The starting design is a 64-residue minibinder that sets its strands and a helix against an AMMECR1 domain-containing protein from Actinomycetota.

Target sequence: MTAPAEEPSGPADYALSCVAACVTGEPAPRPPADLSCAPPAGCFVTLKKRGDLRGCIGTLEPCEASLGAEIARNARSSALRDPRFAPVARDELAALTCSVDVLGPSEPCALSDLDPAVYGVIVEAGARRGVLLPALAGVQTVSDQVDIARQKAGIPPGGSYELRRFRVIRYRQGDRLEAEGKQAHGAGVDG

Starting binder: MERFELPDGKAIVQIVADPRASRRLRRRARRLARELLRRARRYGAPIIIVYHLEGDKIRTSYTI

Folding the sequences together gives this model.
């Protein structure tokens, strides 16, 4: 017996279903098969309400065994645990939109390897880390990107730090996860 | 759930602890949070971070 498969739900659609579940007190829905089978990755789940930021929590390295599980984790945090906002209320659910940024592996880099339109940056000094995603409005130069990430890490001007860069794949509602074998084709930031 | 923030709201560290998280782990997380905010105040850094205390680990989530 084969129930009709639900249309593959992409990262953002799955994330939004997880938000609805945690806000209403239900267990997170099971991830679609492709998200359950996708390798673990850090990700950011961004919620907006009528165009305004409503919550955004993410991880730089995965805490869960699959991408689907990581999305569920970060969706719940974005809805309930972003300290900038009250927890999402049930009556807000219909007004939410969602996107998910899935992070590729980070690698050490030099300043000349950065491009704010293409790469996110991690700035590190010891246990201190600051992160900035690529393609952010108002962040157009490498200098600005690094300075903001340095500040977010709590590293003083003139302090020593190391750089890592990473790519993201951004998924909006309706976007489907790229197939496992196609990851090499689609790595990178798509607007 | 514990919250540490600067008076102007520009930096926040929130600690979300499993109910079984040990007193030692909670103290360590509070120490980390206070140190991070001290640096945020000193350098004007817009730090907004969540520490999740799970088992004996502190896991960090970031905001944008």
């Amino acid at each position: 017996m084969t129930a009709p498969a639900e249309e593959p739900s992409g990262p953002a659609d799955y994330a939004l279903s997880c938000v609805a579940a945690c806000v209403t007190g239900e267990p997170a829905p099971r991830p679609p098969a492709d998200l359950s089978c996708a390798p673990p990755a850090g990700c950011f789940v961004t919620l907006k309400k009528r165009g305004d930021l409503r919550g955004c929590i993410g991880t730089l390295e995965p805490c869960e065994a699959s991408l689907g599980a990581e999305i569920a984790r970060n969706a719940r945090s974005s809805a309930l645990r972003d300290p900038r906002f009250a927890p999402v209320a049930r009556d807000e659910l219909a007004a939410l939109t969602c996107s998910v940024d899935v992070l590729g592996p980070s690698e050490p880099c030099a300043l000349s390897d950065l491009d704010p339109a293409v790469y996110g940056v991690i700035v590190e000094a010891g246990a201190r880390r600051g992160v900035l995603l690529p393609a952010l409005a108002g962040v157009q130069t490498v200098s600005d990107q690094v300075d903001i990430a340095r500040q977010k890490a709590g590293i003083p001007p003139g302090g020593s730090y190391e750089l890592r860069r990473f790519r993201v794949i951004r998924y909006r509602q309706g976007d489907r996860l790229e197939a496992e074998g196609k990851q090499a084709h689609g790595a990178g930031v798509d607007g | 759930m514990e919250r540490f923030e600067l008076p102007d709201g520009k930096a926040i560290v929130q600690i979300v602890a499993d109910p079984r998280a040990s007193r030692r782990l909670r103290r360590r997380a509070r120490r980390l949070a206070r140190e991070l905010l001290r640096r945020a105040r000193r350098y004007g850094a817009p730090i907004i971070i969540v520490y999740h205390l799970e088992g004996d680990k502190i896991r960090t989530s970031y905001t944008i």

Every structure and outcome here comes from computation rather than measurement. The binder's first three strands gather around target P83, part of a loop that also holds D82 and R84. Its fourth strand pairs with the target backbone at G58, while its helix faces target R128 and P156. Each round makes one replacement in the best design so far and is compared with that design.

Problem: What does I12L, in the binder's second strand, do to the starting design?

Solution: The modelled interaction gets weaker, so I12 stays. Both side chains rest on target P83, and binder I47 even gains a contact with target G154, so the contacts do not explain the loss. Isoleucine branches next to the backbone and may suit the strand better.

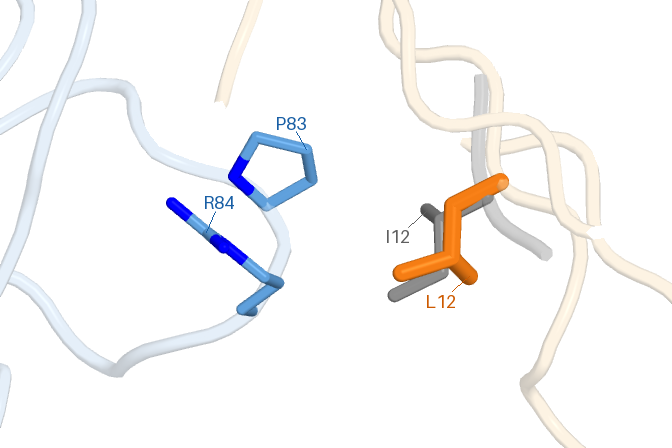
I12L is shown with the old side chain in gray, the new one in orange, and target P83 and R84 in blue. Only one of the repeated predictions is pictured each time, with dashes for its possible hydrogen bonds; only those that persist from model to model count as bonds in the text.

Problem: How does the binder fare with Y62T in its fourth strand?

Solution: Predicted binding is far weaker, and Y62 is kept. The tyrosine lies against target F44, L60 and V131 while its backbone hydrogen-bonds to that of G58. With threonine, the binder cannot be placed reliably. Threonine could in principle make the same backbone bond, which suggests that the ring's reach across this hydrophobic patch is what matters.

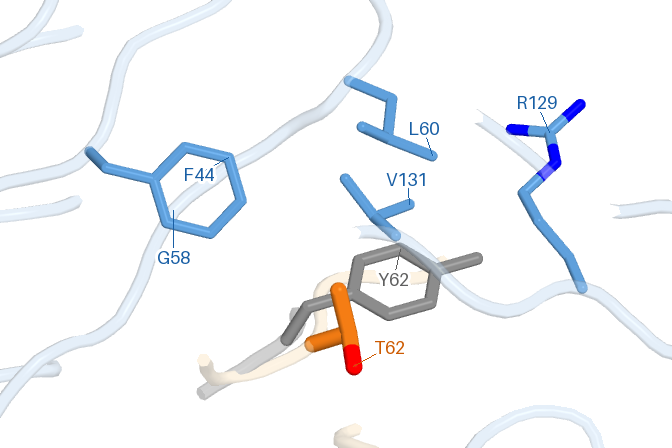
Y62T appears among target F44, G58, L60, R129 and V131.

Problem: What follows from I48Y in the binder's third strand?

Solution: The modelled interaction gets stronger, and Y48 is carried forward. Isoleucine touches target P83 and R84, whereas tyrosine rests on R84 alone. An aromatic ring can lie favorably against arginine's flat, positively charged end, which may outweigh the lost proline contact.

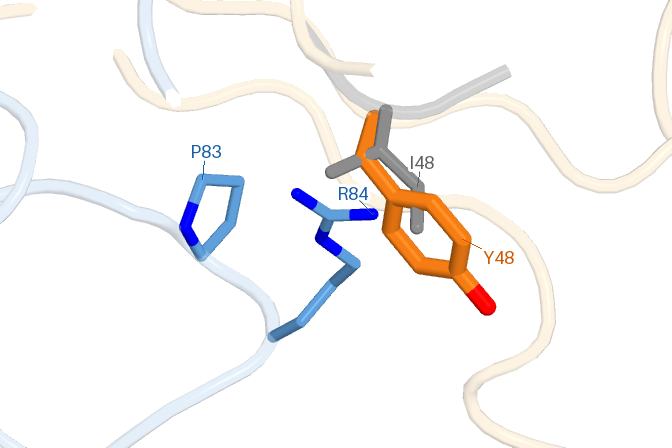
I48Y is shown beside target P83 and R84.

Problem: How does Y48N, at the same binder position, compare with the tyrosine design?

Solution: It weakens the modelled interaction, so Y48 remains. Asparagine still meets target R84, and binder T63 picks up target P83. The small polar amide probably offers the arginine less useful surface than a ring does.

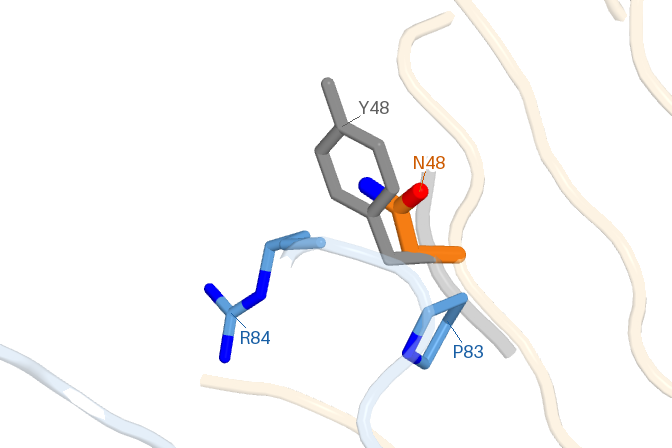
Target P83 and R84 are drawn with Y48N.

Problem: What is the effect of I64L at the binder's C-terminus?

Solution: Predicted binding is about the same, and I64 is retained. Either residue nestles against target F44, C56 and L133, so this site seems to accept both hydrophobic shapes. The leucine variant adds a backbone hydrogen bond to target R84 without evident benefit.

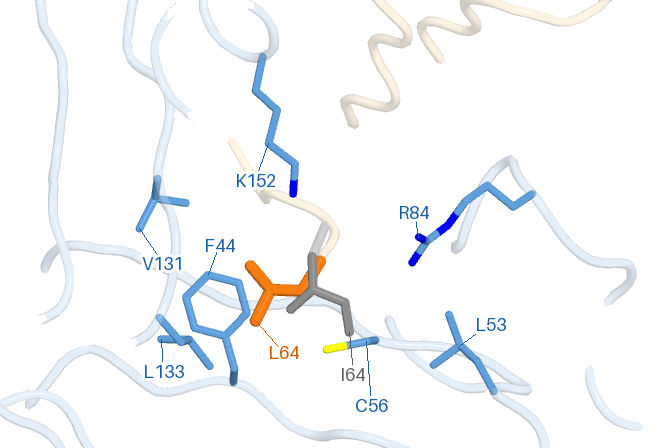
I64L is shown with nearby target residues including F44, C56, R84 and L133.

Problem: What happens with Y43R in the binder's helix?

Solution: The modelled interaction becomes much weaker, leaving Y43 in place. Tyrosine lies on target P156 and P157, while the arginine variant has no dependable predicted placement. Aromatic rings pair well with prolines, and a flexible, charged side chain is probably a poor substitute.

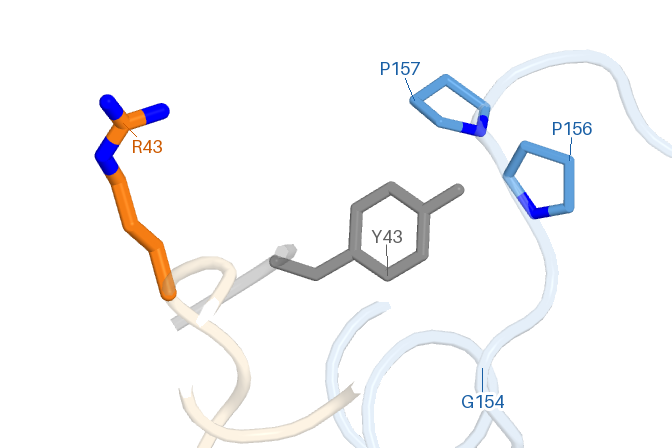
Y43R appears next to target G154, P156 and P157.

Problem: Where does R3D, in the first strand, leave the binder?

Solution: Far weaker binding is predicted, so R3 stays. Arginine donates a hydrogen bond to the backbone of target P83, and with aspartate no trustworthy complex emerges. Aspartate is shorter and cannot donate that bond, and its charge may also be unwelcome near target D82.

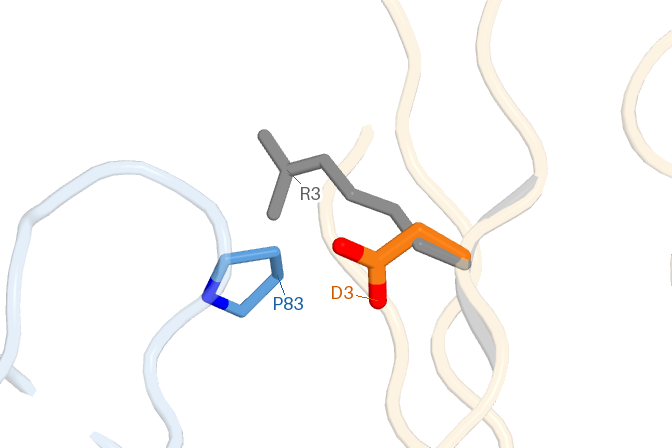
R3D is laid onto the earlier design's pose, beside target P83.

Problem: What comes of L36E in the binder's helix?

Solution: This round weakens the modelled interaction, and L36 is kept. Leucine only grazes target A153, and glutamate makes no lasting contact at all. Binder I47 also loses its contact with target K152, so leucine may help by holding nearby parts of the binder in position.

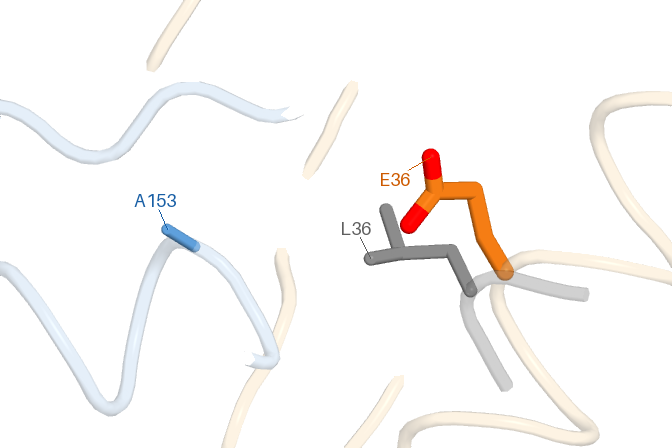
L36E is shown with target A153.

Problem: How does I12F in the binder's second strand turn out?

Solution: The modelled interaction gets much weaker, and I12 again stays. Isoleucine sits on target P83, but the phenylalanine variant finds no convincing position on the target. Together with the leucine result, this suggests that the site needs isoleucine's compact, branched shape as well as its hydrophobicity.

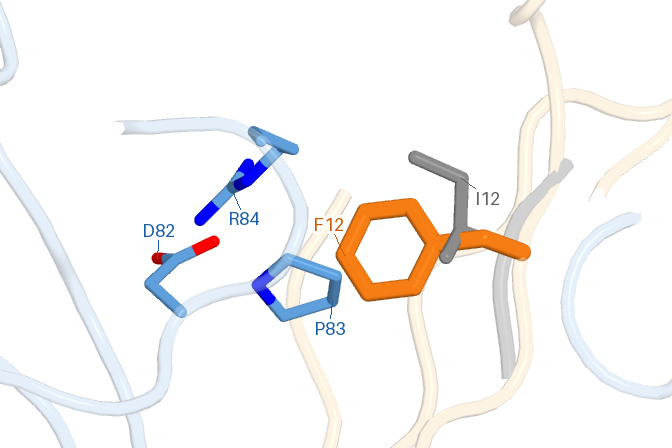
I12F is overlaid on the earlier design's pose, with target D82, P83 and R84.

Problem: What does I47E do in the binder's third strand?

Solution: Predicted binding weakens, so I47 remains. Isoleucine leans on target K152, which glutamate hardly reaches despite its opposite charge. Binder R39, Y43 and A45 also lose their packing against target R128, P156 and Q151, respectively. The lysine may serve here mainly as a hydrocarbon surface, with isoleucine steadying the surrounding interface.

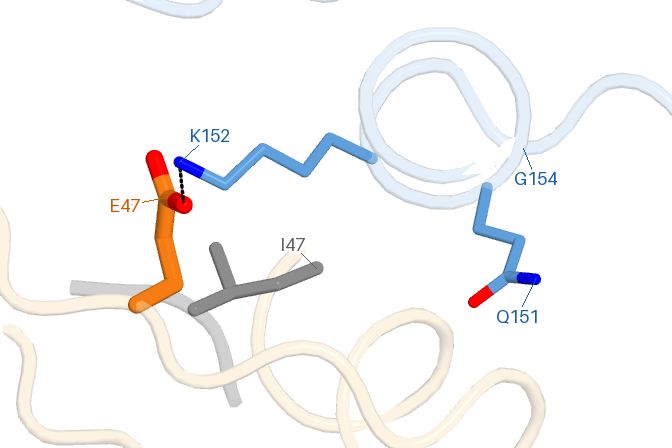
I47E appears alongside target Q151, K152 and G154.

Problem: How does the binder respond to I64V at its C-terminus?

Solution: The modelled interaction is essentially unchanged, and I64 is kept. Valine preserves the contacts with target F44, C56 and L133 and, like leucine, adds a backbone hydrogen bond to target R84. A slightly smaller aliphatic side chain apparently covers this patch adequately.

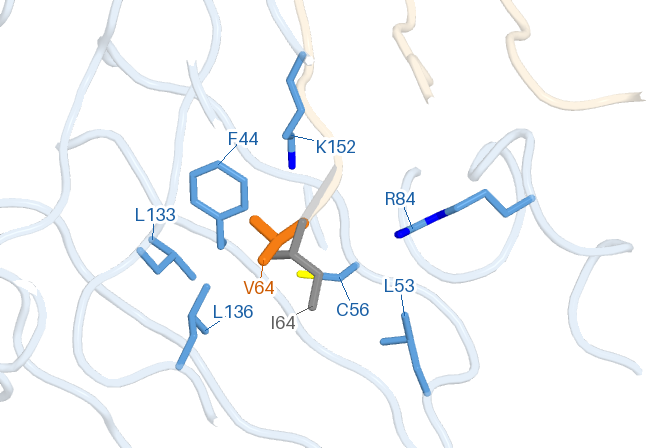
I64V is drawn among target residues including F44, C56, R84 and L133.

Problem: What is the result of E54W in the binder's third strand?

Solution: A far weaker modelled interaction results, so E54 stays. Glutamate forms a salt bridge with R73 on a target helix, whereas the tryptophan variant cannot be positioned with confidence. Losing the charge pair is a likely cause, though the added bulk may contribute.

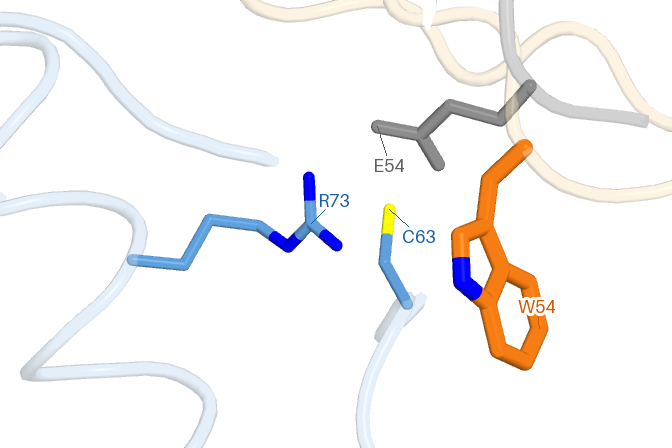
E54W is shown near target C63 and R73.

Problem: What about P46A, in the loop between the binder's helix and third strand?

Solution: The modelled interaction strengthens, and A46 joins Y48 in the best design so far. Proline and alanine each just brush target K152, so the contacts offer no explanation. Alanine's less restricted backbone might let the loop settle more comfortably.

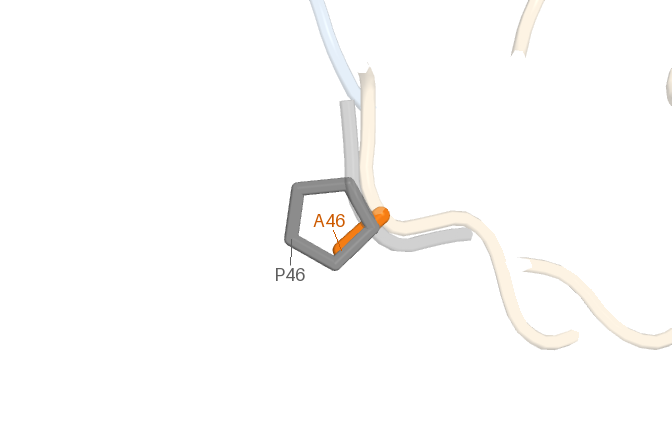
P46A is shown with no target residue near enough to draw.

Problem: How does R39F in the binder's helix compare?

Solution: Predicted binding gets stronger, and F39 is carried forward. Arginine touches target R128 and G154 and hydrogen-bonds to the G154 backbone, but it puts two positive charges close together. Phenylalanine instead spreads over target Q151, G154, I155 and P156. Elsewhere, binder E35 gains a salt bridge with target R128 and binder Y43 gains contact with target P157, while binder A45 leaves target Q151. Relief of repulsion, the new packing and the salt bridge may all contribute.

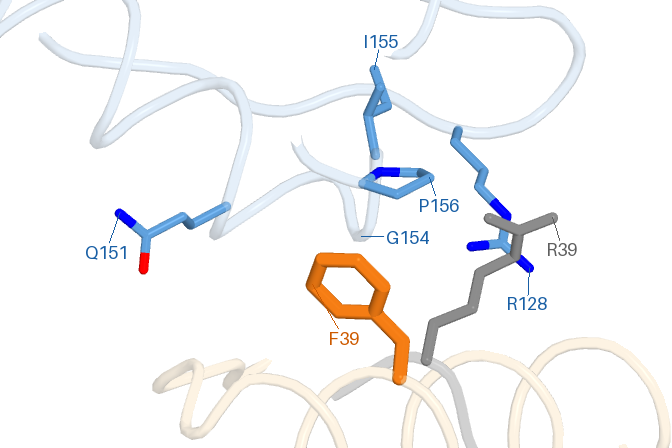
R39F appears with target R128, Q151, G154, I155 and P156.

Problem: What does F39W do at that same binder position?

Solution: It makes the modelled interaction weaker, so F39 remains. Tryptophan keeps target G154 and P156 but trades Q151 and I155 for R128. The larger ring system seems to fit less well on the surface that phenylalanine covers.

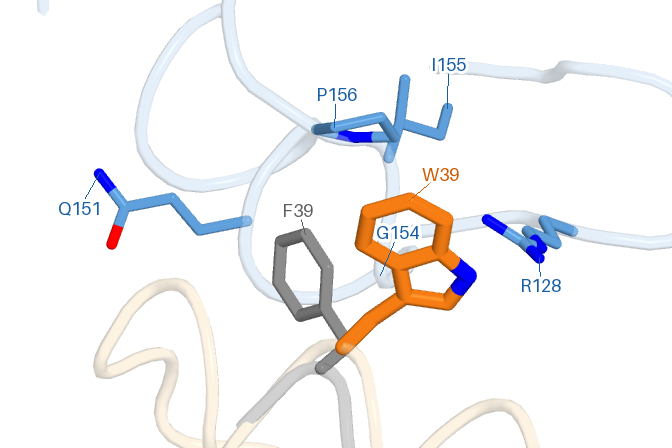
Target R128, Q151, G154, I155 and P156 are drawn around F39W.

Problem: What changes with I49L in the binder's third strand?

Solution: Predicted binding holds about steady, and I49 is retained. Both residues make only glancing contact with target P83, which fits a position that contributes little directly to the interface.

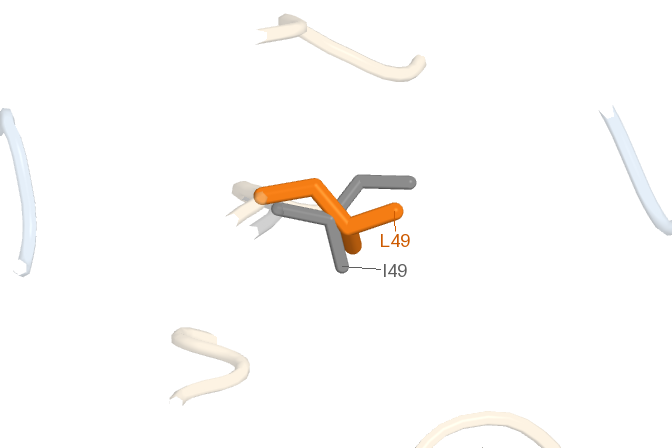
I49L is pictured without target residues, as none lies close enough to draw.

Problem: How does the binder fare with Y48D in its third strand?

Solution: The modelled interaction gets far weaker, and Y48 stays. Aspartate still touches target R84 but forms no salt bridge with it. Binder T63 gains contact with target P83, and binder I64 gains a backbone hydrogen bond with target C56, yet these do not compensate. As with asparagine, the missing ring probably matters, and a negative charge near target D82 may add to the cost.

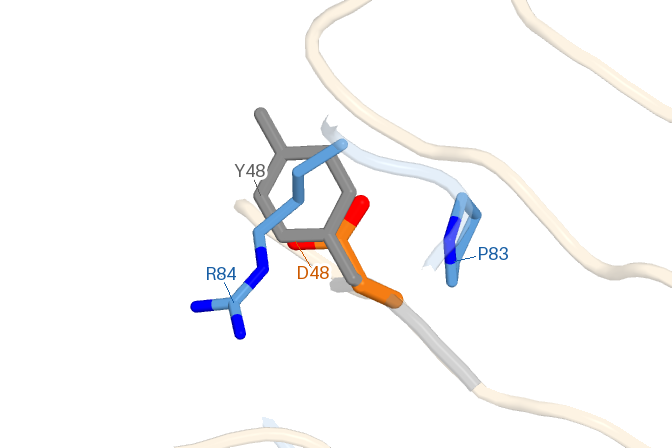
Y48D is shown beside target P83 and R84.

The best design in this series combines R39F, P46A and I48Y. Its modelled interaction is far stronger than that of the starting design, and its interface is predicted with confidence.

Final binder: MERFELPDGKAIVQIVADPRASRRLRRRARRLARELLRFARRYGAAIYIVYHLEGDKIRTSYTI

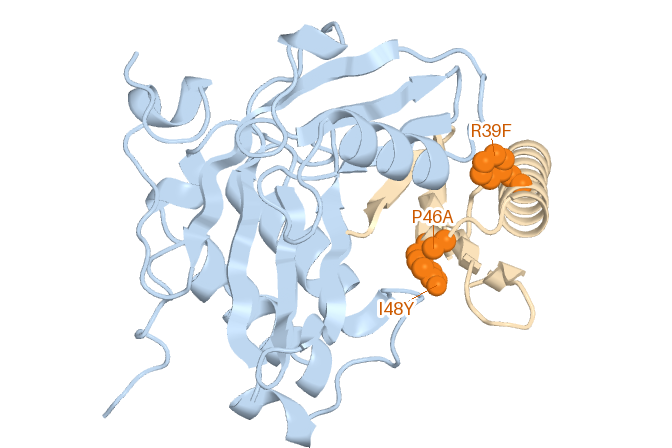
The whole final complex is shown with the target in pale blue, the binder in pale orange, and the side chains that differ from the start as orange spheres.

For this target, the predictions favor well-fitted aromatic rings on the binder: Y62 on the hydrophobic patch around target F44, Y48 against target R84, and F39 and Y43 along the target loop from G154 to P157. They also favor isoleucine at binder positions 12 and 47, against target P83 and K152, and leucine in a likely supporting role at 36. The polar contacts to preserve are binder R3 with the backbone of target P83 and binder E54 with target R73. Binder E35 pairs with target R128, though no round isolates its contribution. Alanine is preferred to proline at binder position 46, while 49 and 64 tolerate the similar aliphatic residues tried.

The predictions disfavor small polar residues at binder positions 48 and 62, arginine at 39 and 43, and acidic residues at 3, 36 and 47. More bulk is no general remedy either: phenylalanine at 12 and tryptophan at 39 or 54 all give weaker modelled binding than the residues they replace.